Engineer: What surface of the target does the binder cover?

Analyst: The target is a Cro/CI family transcriptional regulator from Enterobacterales, and the binder, an antibody Fv, lies across helices and the loops beside them. Structures and outcomes here are all computed, with each effect reflecting how a predicted interface is rated and not a measurement.

Engineer: The target sequence is: METLKRYMASLSPKQKRAFAESCGTTINYLRKVMSTGSVIGPEICVQIEIQSGGAVSRQSLNPENWQRIWPELKGTESTTENNEV

The starting Fv, numbered sequentially along each chain, is: VH: EVQLQESGPSLVKPSQTLSLTCSVTGDTEKVLNYSWIRKFPGNKLEYMGYINVLGETKYHPSLKSRISITRDTSKNQYYLQLNSVTTEDTATYYCASIPMNVWGAGTTVTVSS VL: DIVLTQSPATLSVTPGDSVSLSCRASQSIDKGLHWYQQKSHESPRLLIKYASIRESGIPSRFSGSGSGTDFTLSINSVETEDFGMYFCQQAMNRTLTFGGGTKLEIK

Computed backbone of the complex, before any changes:
């Protein structure tokens, strides 16, 4: 969650809204989950990774369950990006 | 509104470096990620890579040894370099946002002796 | 690698017909699929995002469905301006792979 907070802090208010919309969610939802530490759904986690251009990984958003949700990412473990683009 | 426009040479010789510029105008804060895509003469699209708002890049694996995407944020310009081109790199090149709801008009590059 | 297979490669129709274009993914991509239209001499245009959400300004005759591996773009009552190429693109990982395309042409 801290990686998402730092990424969002680097954005202007207009950029934050554009980011949230591109992820298929709202700025209010993102603010809520960052404040409460609530788990973000798998589909939005994927889009946060894509729409942040990899600055926020899906593993960092769900560190306890990412291996069960995305078993295909084992071996790229948390800090290592997939080499396919 | 945001507008993207590609520019660069229309003809490049084999083994040379292809260099293209994507110029961005309008509401530039609406676009956080810029990508390069090309369309081959058979109507096939290939996603080449992107650069994010932090300047970090990710490239298609087939191009990784030859491609470089860079930027000059003070000019709102994004650059593609493709090294050691062959005739197989002949295509129409586009820059686009991510999500790809904003596209440039495209620029056709021919690689020929 | 996520491979997207579009079928048919070419679809010939008369204006007014309703059609369906298929995109099949080599592994589940949930709803992470976008559809684009590209007419001759134009840039691609985003039609449908996340399998089923129409982009702003896209006519309601375009709709998308599917989840997992099987996706469909439907055009209800094809108009003359709809002829051209249609591409699907995966948005499940950062490779953002395109399908091979379907050409929609006049019969």

Where does each chain sit?

Analyst: The heavy chain covers target Lys14, Gln15, Phe19 and Ser22, plus Gln51 through Gly53. The light chain meets target Val46, Gln47, Ile50 and Arg58. Each mutant is compared with the template, the best design so far.

Engineer: What about lysine in place of heavy-chain Leu54, which grazes target Tyr7, Ser10 and Ala55?

Analyst: Predicted affinity is far lower, and no reliable pose emerges. A long, charged side chain may be hard to accommodate beside these uncharged residues.

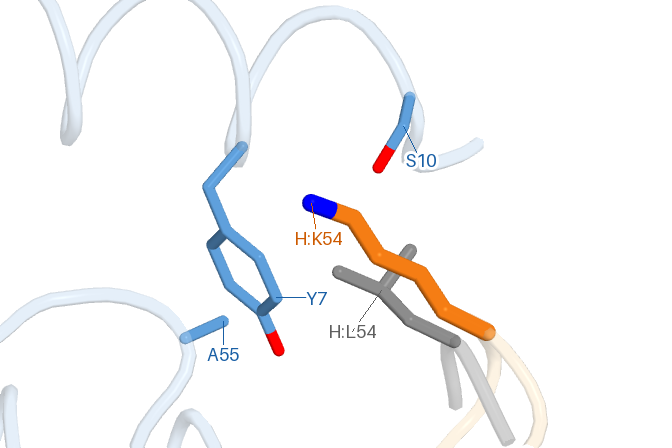
Lysine in place of heavy-chain Leu54, overlaid on the template's pose near target Tyr7, Ser10 and Ala55, with the old side chain gray, the new one orange and target residues blue. These views use one predicted model apiece and draw its polar contacts as dashes; the text follows the consensus of the predictions, so the two can differ.

Engineer: Take tyrosine in place of heavy-chain Leu32, lysine in place of heavy-chain Asn52 and phenylalanine in place of light-chain Met92. On the target, the leucine rests against Gln15 and Phe19, the asparagine hydrogen-bonds to the Ser52 and Gly53 backbone, and the methionine touches Val46 and bonds through its backbone to Arg58.

Analyst: The modelled interface deteriorates severely, leaving the binder's placement uncertain. Every replacement adds bulk, so crowding is plausible, but none can be singled out.

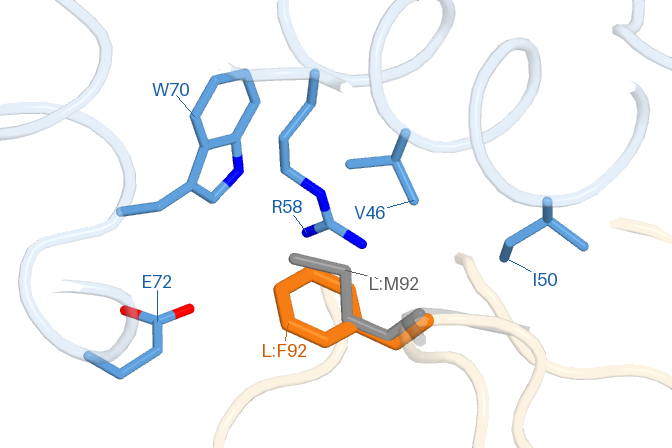
Phenylalanine in place of light-chain Met92, overlaid on the template's pose near target Val46, Ile50, Arg58, Trp70 and Glu72.

Engineer: And lysine in place of heavy-chain Asn52 alone, at that same stretch of target backbone?

Analyst: This is predicted to impair binding greatly, again without a dependable pose. Asparagine lies close against target Gly53, probably leaving too little room for lysine. This replacement could by itself account for the previous result.

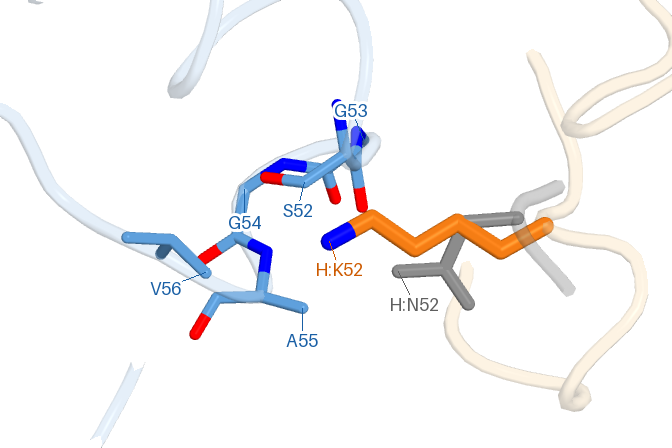
Lysine in place of heavy-chain Asn52, overlaid on the template's pose near target Ser52, Gly53 and Gly54.

Engineer: Suppose tyrosine in place of heavy-chain Leu32, against target Gln15 and Phe19, comes with isoleucine in place of light-chain Leu96, which brushes target Ile50.

Analyst: Predicted binding is sharply reduced, and the complex cannot be modelled with confidence. The tyrosine ring may be too large, though isoleucine's different branching could also matter.

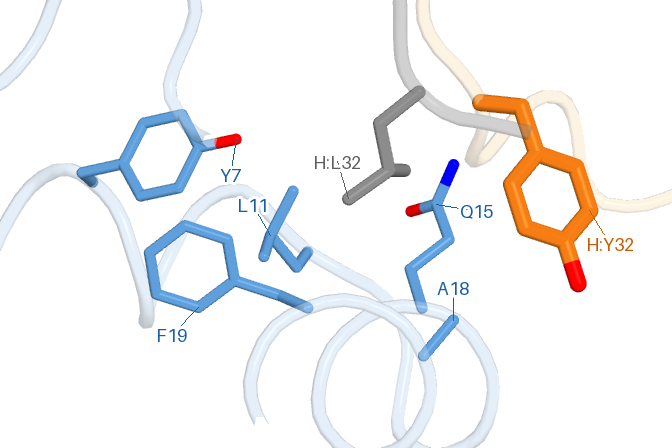
Tyrosine in place of heavy-chain Leu32, overlaid on the template's pose near target Gln15, Ala18 and Phe19.

Engineer: How about aspartate in place of heavy-chain Glu29, with valine in place of light-chain Ala91? The glutamate hydrogen-bonds to target Ser12 and lies against Lys14 and Gln15, while the alanine's backbone bonds to target Gln47.

Analyst: The modelled interface improves, and this mutant becomes the template. The aspartate forms a salt bridge with target Lys14 and a backbone hydrogen bond to Ser12, and the valine keeps the Gln47 bond. Heavy-chain Val31 also gains a backbone bond to target Gln15. The shorter acid may meet the lysine better, although valine could share the credit.

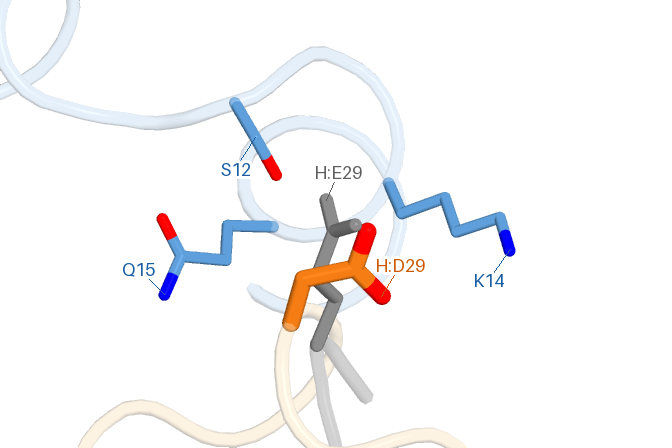
Aspartate in place of heavy-chain Glu29, with target Ser12, Lys14 and Gln15.

Engineer: Consider leucine in place of heavy-chain Val31, phenylalanine in place of heavy-chain Leu54 and glutamate in place of light-chain Val91. The valines make backbone bonds to target Gln15 and Gln47 respectively, and Leu54 still grazes target Tyr7.

Analyst: Predicted affinity drops steeply, with no trustworthy pose. Extra bulk or a partly buried charge could be responsible, and this mutant cannot distinguish them.

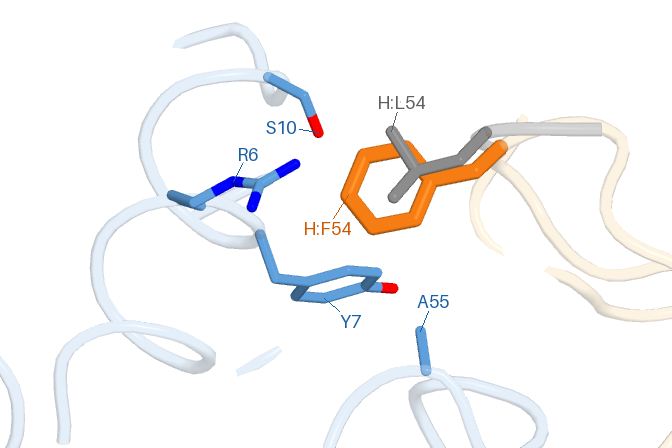
Phenylalanine in place of heavy-chain Leu54, with target Arg6, Tyr7, Ser10 and Ala55.

Engineer: What of asparagine in place of light-chain Asp30, whose charge sits near target Glu43, plus alanine in place of light-chain Arg94, which lies along target Glu49, Ile50 and Gly54?

Analyst: The pair is predicted to impair binding severely. Asparagine only skims Glu43, alanine makes no lasting contact, and heavy-chain Tyr50 loses its bond to the target Gly53 backbone. Removing a like charge should be harmless, so the lost arginine packing is the likelier cause, though it is not isolated.

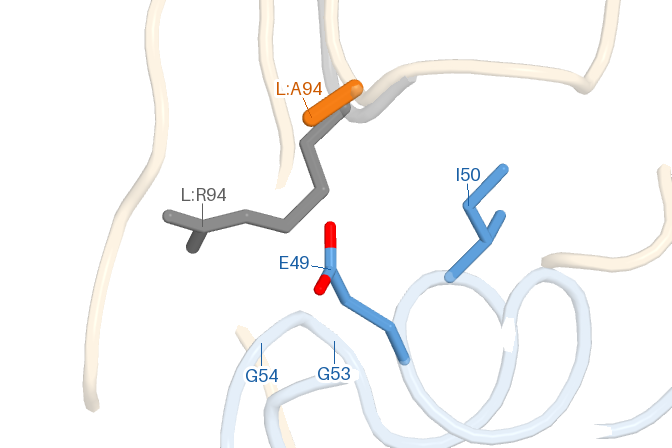
Alanine in place of light-chain Arg94, with target Glu49, Ile50, Gly53 and Gly54.

Engineer: Now take serine in place of heavy-chain Leu54, arginine in place of light-chain Lys31 and leucine in place of light-chain Gly32. Leu54 lightly touches target Tyr7, Ser10 and Ala55, and the other two have no stable contact.

Analyst: Predicted binding is improved, making this the template. The pose shifts: the arginine forms a salt bridge with target Glu43, the leucine settles against Glu43 and Val46, and the serine just brushes Tyr7. Heavy-chain Asn33 adds a hydrogen bond to target Gln51, while heavy-chain Val31 loses its Gln15 bond. The new light-chain contacts plausibly help, but the replacements are judged only together.

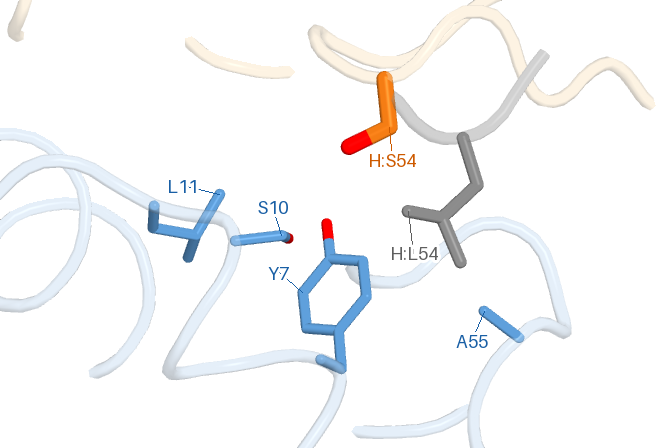
Serine in place of heavy-chain Leu54, with target Tyr7, Ser10, Leu11 and Ala55.

Engineer: And leucine in place of heavy-chain Ile98, which presses on target Gln51 and bonds to it through the backbone?

Analyst: Predicted affinity is higher, so the leucine is carried forward. It keeps the same contacts, while light-chain Asp30 and Arg31 engage target Glu43 more closely. Moving the branch outward may let the Fv seat better, but the local contacts don't explain the gain.

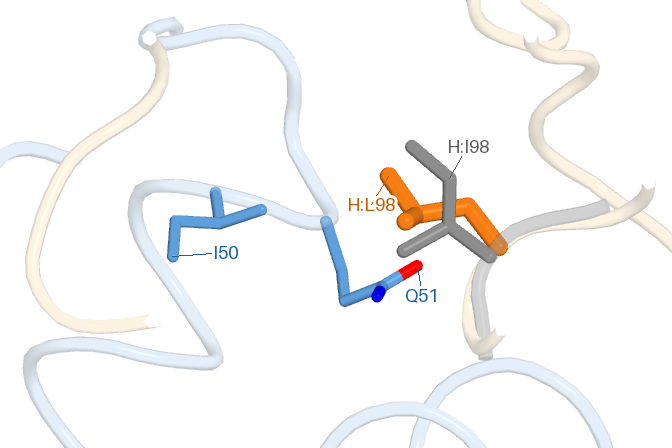
Leucine in place of heavy-chain Ile98, with target Ile50 and Gln51.

Engineer: What happens with alanine in place of heavy-chain Leu32, now nestled against target Gln15, Ala18 and Phe19?

Analyst: The modelled interface deteriorates greatly. Alanine reaches only Ala18, and the salt bridge from heavy-chain Asp27 to target Lys14 disappears. A methyl group seems too small to fill this largely hydrophobic patch.

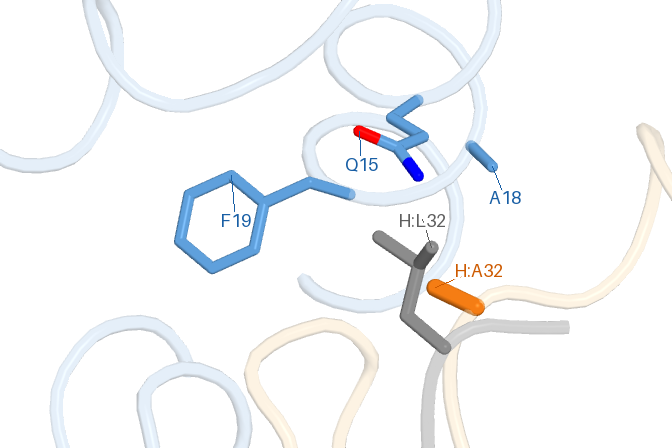
Alanine in place of heavy-chain Leu32, with target Gln15, Ala18 and Phe19.

Engineer: How does asparagine fare in place of heavy-chain Leu98, with its packing and backbone bond at target Gln51?

Analyst: Predicted binding is much reduced. Asparagine has no consistent contact, heavy-chain Asn33 loses its bond to the Gln51 backbone, and heavy-chain Asp27 parts from target Lys14. The size is similar, so polarity is the likely problem.

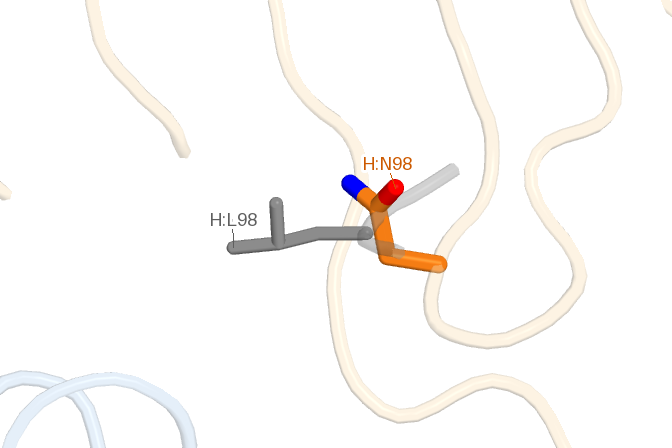
Asparagine in place of heavy-chain Leu98, with the old binder overlaid on the new pose and no target residue near enough to draw.

Engineer: And serine in place of heavy-chain Thr28, which has no regular contact with the target?

Analyst: Predicted binding is essentially unchanged, and the template keeps threonine. Serine makes no steady contact either, so the missing methyl group probably matters little.

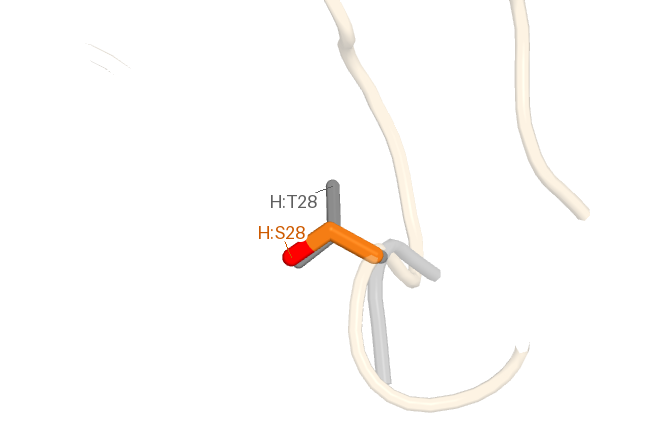
Serine in place of heavy-chain Thr28, with no target residue near enough to draw.

Engineer: What about glutamine in place of heavy-chain Leu32, on the patch of target Gln15, Ala18 and Phe19?

Analyst: Here predicted affinity is far lower. Glutamine still touches Ala18 and Phe19 but not Gln15, and the light chain loses some contact with target Glu43. Taken with alanine, this suggests the site needs hydrophobic character as well as reach.

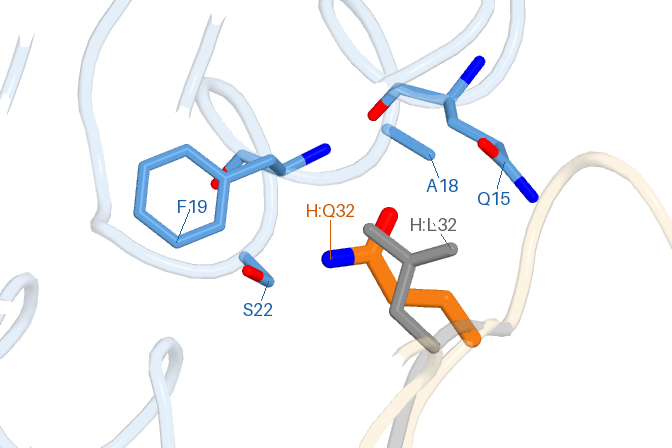
Glutamine in place of heavy-chain Leu32, with target Gln15, Ala18, Phe19 and Ser22.

Engineer: Consider serine in place of heavy-chain Asn52, which hydrogen-bonds to the backbone of target Ser52.

Analyst: That is predicted to improve binding, and it joins the template. The serine only skims target Gln51, Ser52 and Gly53, but heavy-chain Glu56 now rests on Gly53. A smaller residue may let the loop approach more closely, which also fits the result with lysine.

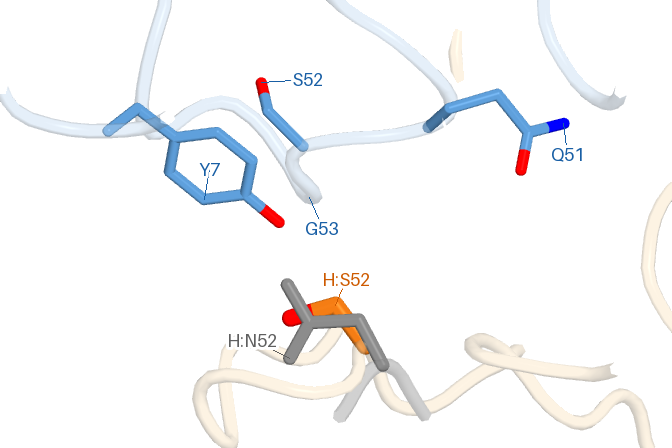
Serine in place of heavy-chain Asn52, with target Tyr7, Gln51, Ser52 and Gly53.

Engineer: Take glycine in place of heavy-chain Ser52, arginine in place of heavy-chain Tyr59 and glycine in place of light-chain Asn93. Each touches the target lightly: the serine around Gly53, the tyrosine at Glu84, and the asparagine at Ile50, Arg58 and Val85.

Analyst: Predicted binding is reduced. The heavy-chain glycine loses contact, the arginine grazes target Glu81, and the light-chain glycine still brushes Ile50 and Arg58. Light-chain Arg94 gains a salt bridge with target Glu49 but leaves Ile50 and Gly53. The glycines may loosen their loops, though no single cause is established.

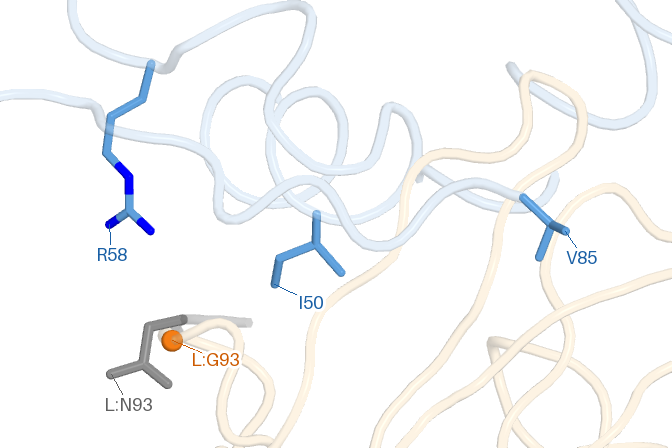
Glycine in place of light-chain Asn93, with target Ile50, Arg58 and Val85.

Engineer: And serine in place of heavy-chain Leu98, which leans on target Gln51?

Analyst: The modelled interface deteriorates, though less drastically than with asparagine. Serine scarcely reaches Gln51, and the salt bridge between heavy-chain Asp27 and target Lys14 is lost. A small polar group apparently cannot supply leucine's packing.

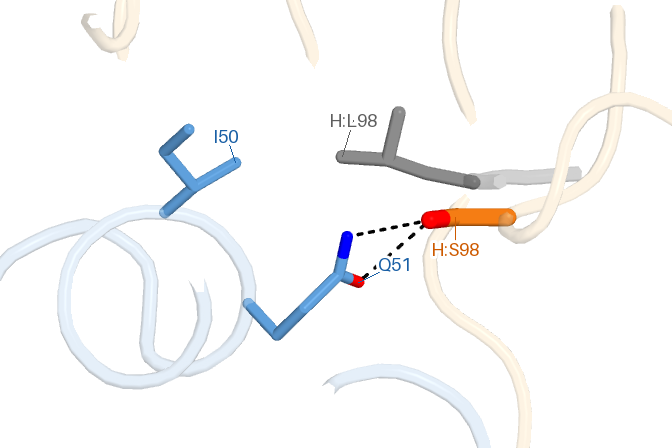
Serine in place of heavy-chain Leu98, with target Ile50 and Gln51.

Engineer: Suppose we have asparagine in place of heavy-chain Asp27, alanine in place of heavy-chain Thr57 and tyrosine in place of light-chain Arg31. The aspartate pairs with target Lys14, the threonine has no stable contact, and the arginine holds target Glu43 by salt bridge, packing and a backbone bond.

Analyst: Predicted affinity falls a long way. Neither asparagine nor alanine holds a contact, and tyrosine merely grazes Glu43. Losing charge pairing at both sites is the probable reason, but the shares cannot be separated.

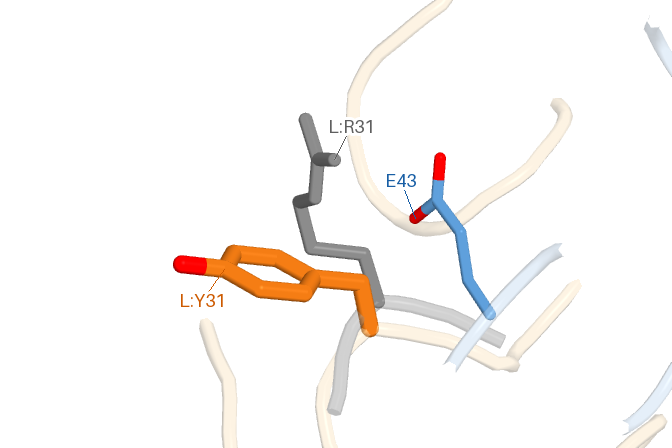
Tyrosine in place of light-chain Arg31, with target Glu43.

Engineer: What about tyrosine in place of heavy-chain Leu98, against target Gln51?

Analyst: It is predicted to impair binding greatly. Tyrosine touches target Ser22 as well as Gln51, but heavy-chain Tyr50 comes off target Ile50. The ring may wedge the surfaces apart, so added contact need not mean a better fit.

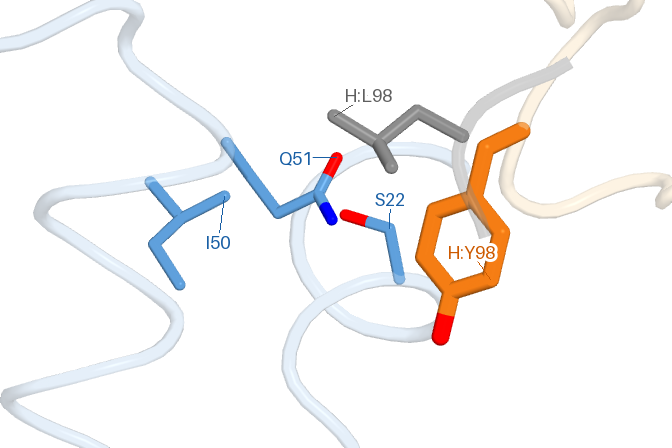
Tyrosine in place of heavy-chain Leu98, with target Ser22, Ile50 and Gln51.

Engineer: Which design is best overall?

Analyst: The template carrying heavy-chain Asp29, Ser52, Ser54 and Leu98 with light-chain Arg31, Leu32 and Val91. Its predicted binding is greatly improved over the start, and its interface is modelled with confidence.

Its sequence is: VH: EVQLQESGPSLVKPSQTLSLTCSVTGDTDKVLNYSWIRKFPGNKLEYMGYISVSGETKYHPSLKSRISITRDTSKNQYYLQLNSVTTEDTATYYCASLPMNVWGAGTTVTVSS VL: DIVLTQSPATLSVTPGDSVSLSCRASQSIDRLLHWYQQKSHESPRLLIKYASIRESGIPSRFSGSGSGTDFTLSINSVETEDFGMYFCQQVMNRTLTFGGGTKLEIK

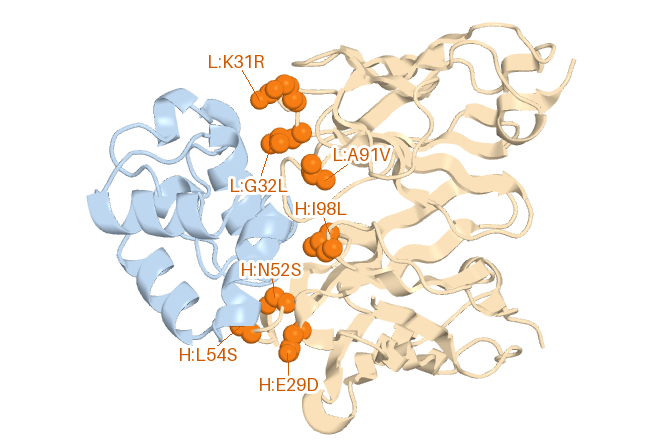
The whole final complex, with the target pale blue, the binder pale orange and side chains that differ from the start as orange spheres.

Engineer: So what does this target want from a binder?

Analyst: The predictions favor medium-sized hydrophobic side chains at two heavy-chain positions: Leu32 against target Gln15, Ala18 and Phe19, and Leu98 against target Gln51. Beside the target's Gly53 loop, they favor a small residue, serine, at heavy-chain position 52.

On evidence from combined replacements, they also favor complementary charges, with heavy-chain Asp27 and Asp29 near target Lys14 and light-chain Arg31 at target Glu43. The same caveat applies to light-chain Leu32 over target Val46 and to the long light-chain Arg94 along target Ile50, Gly53 and Gly54.

They disfavor lysine at heavy-chain positions 52 and 54, small or polar substitutes for the two heavy-chain leucines, and tyrosine at heavy-chain position 98.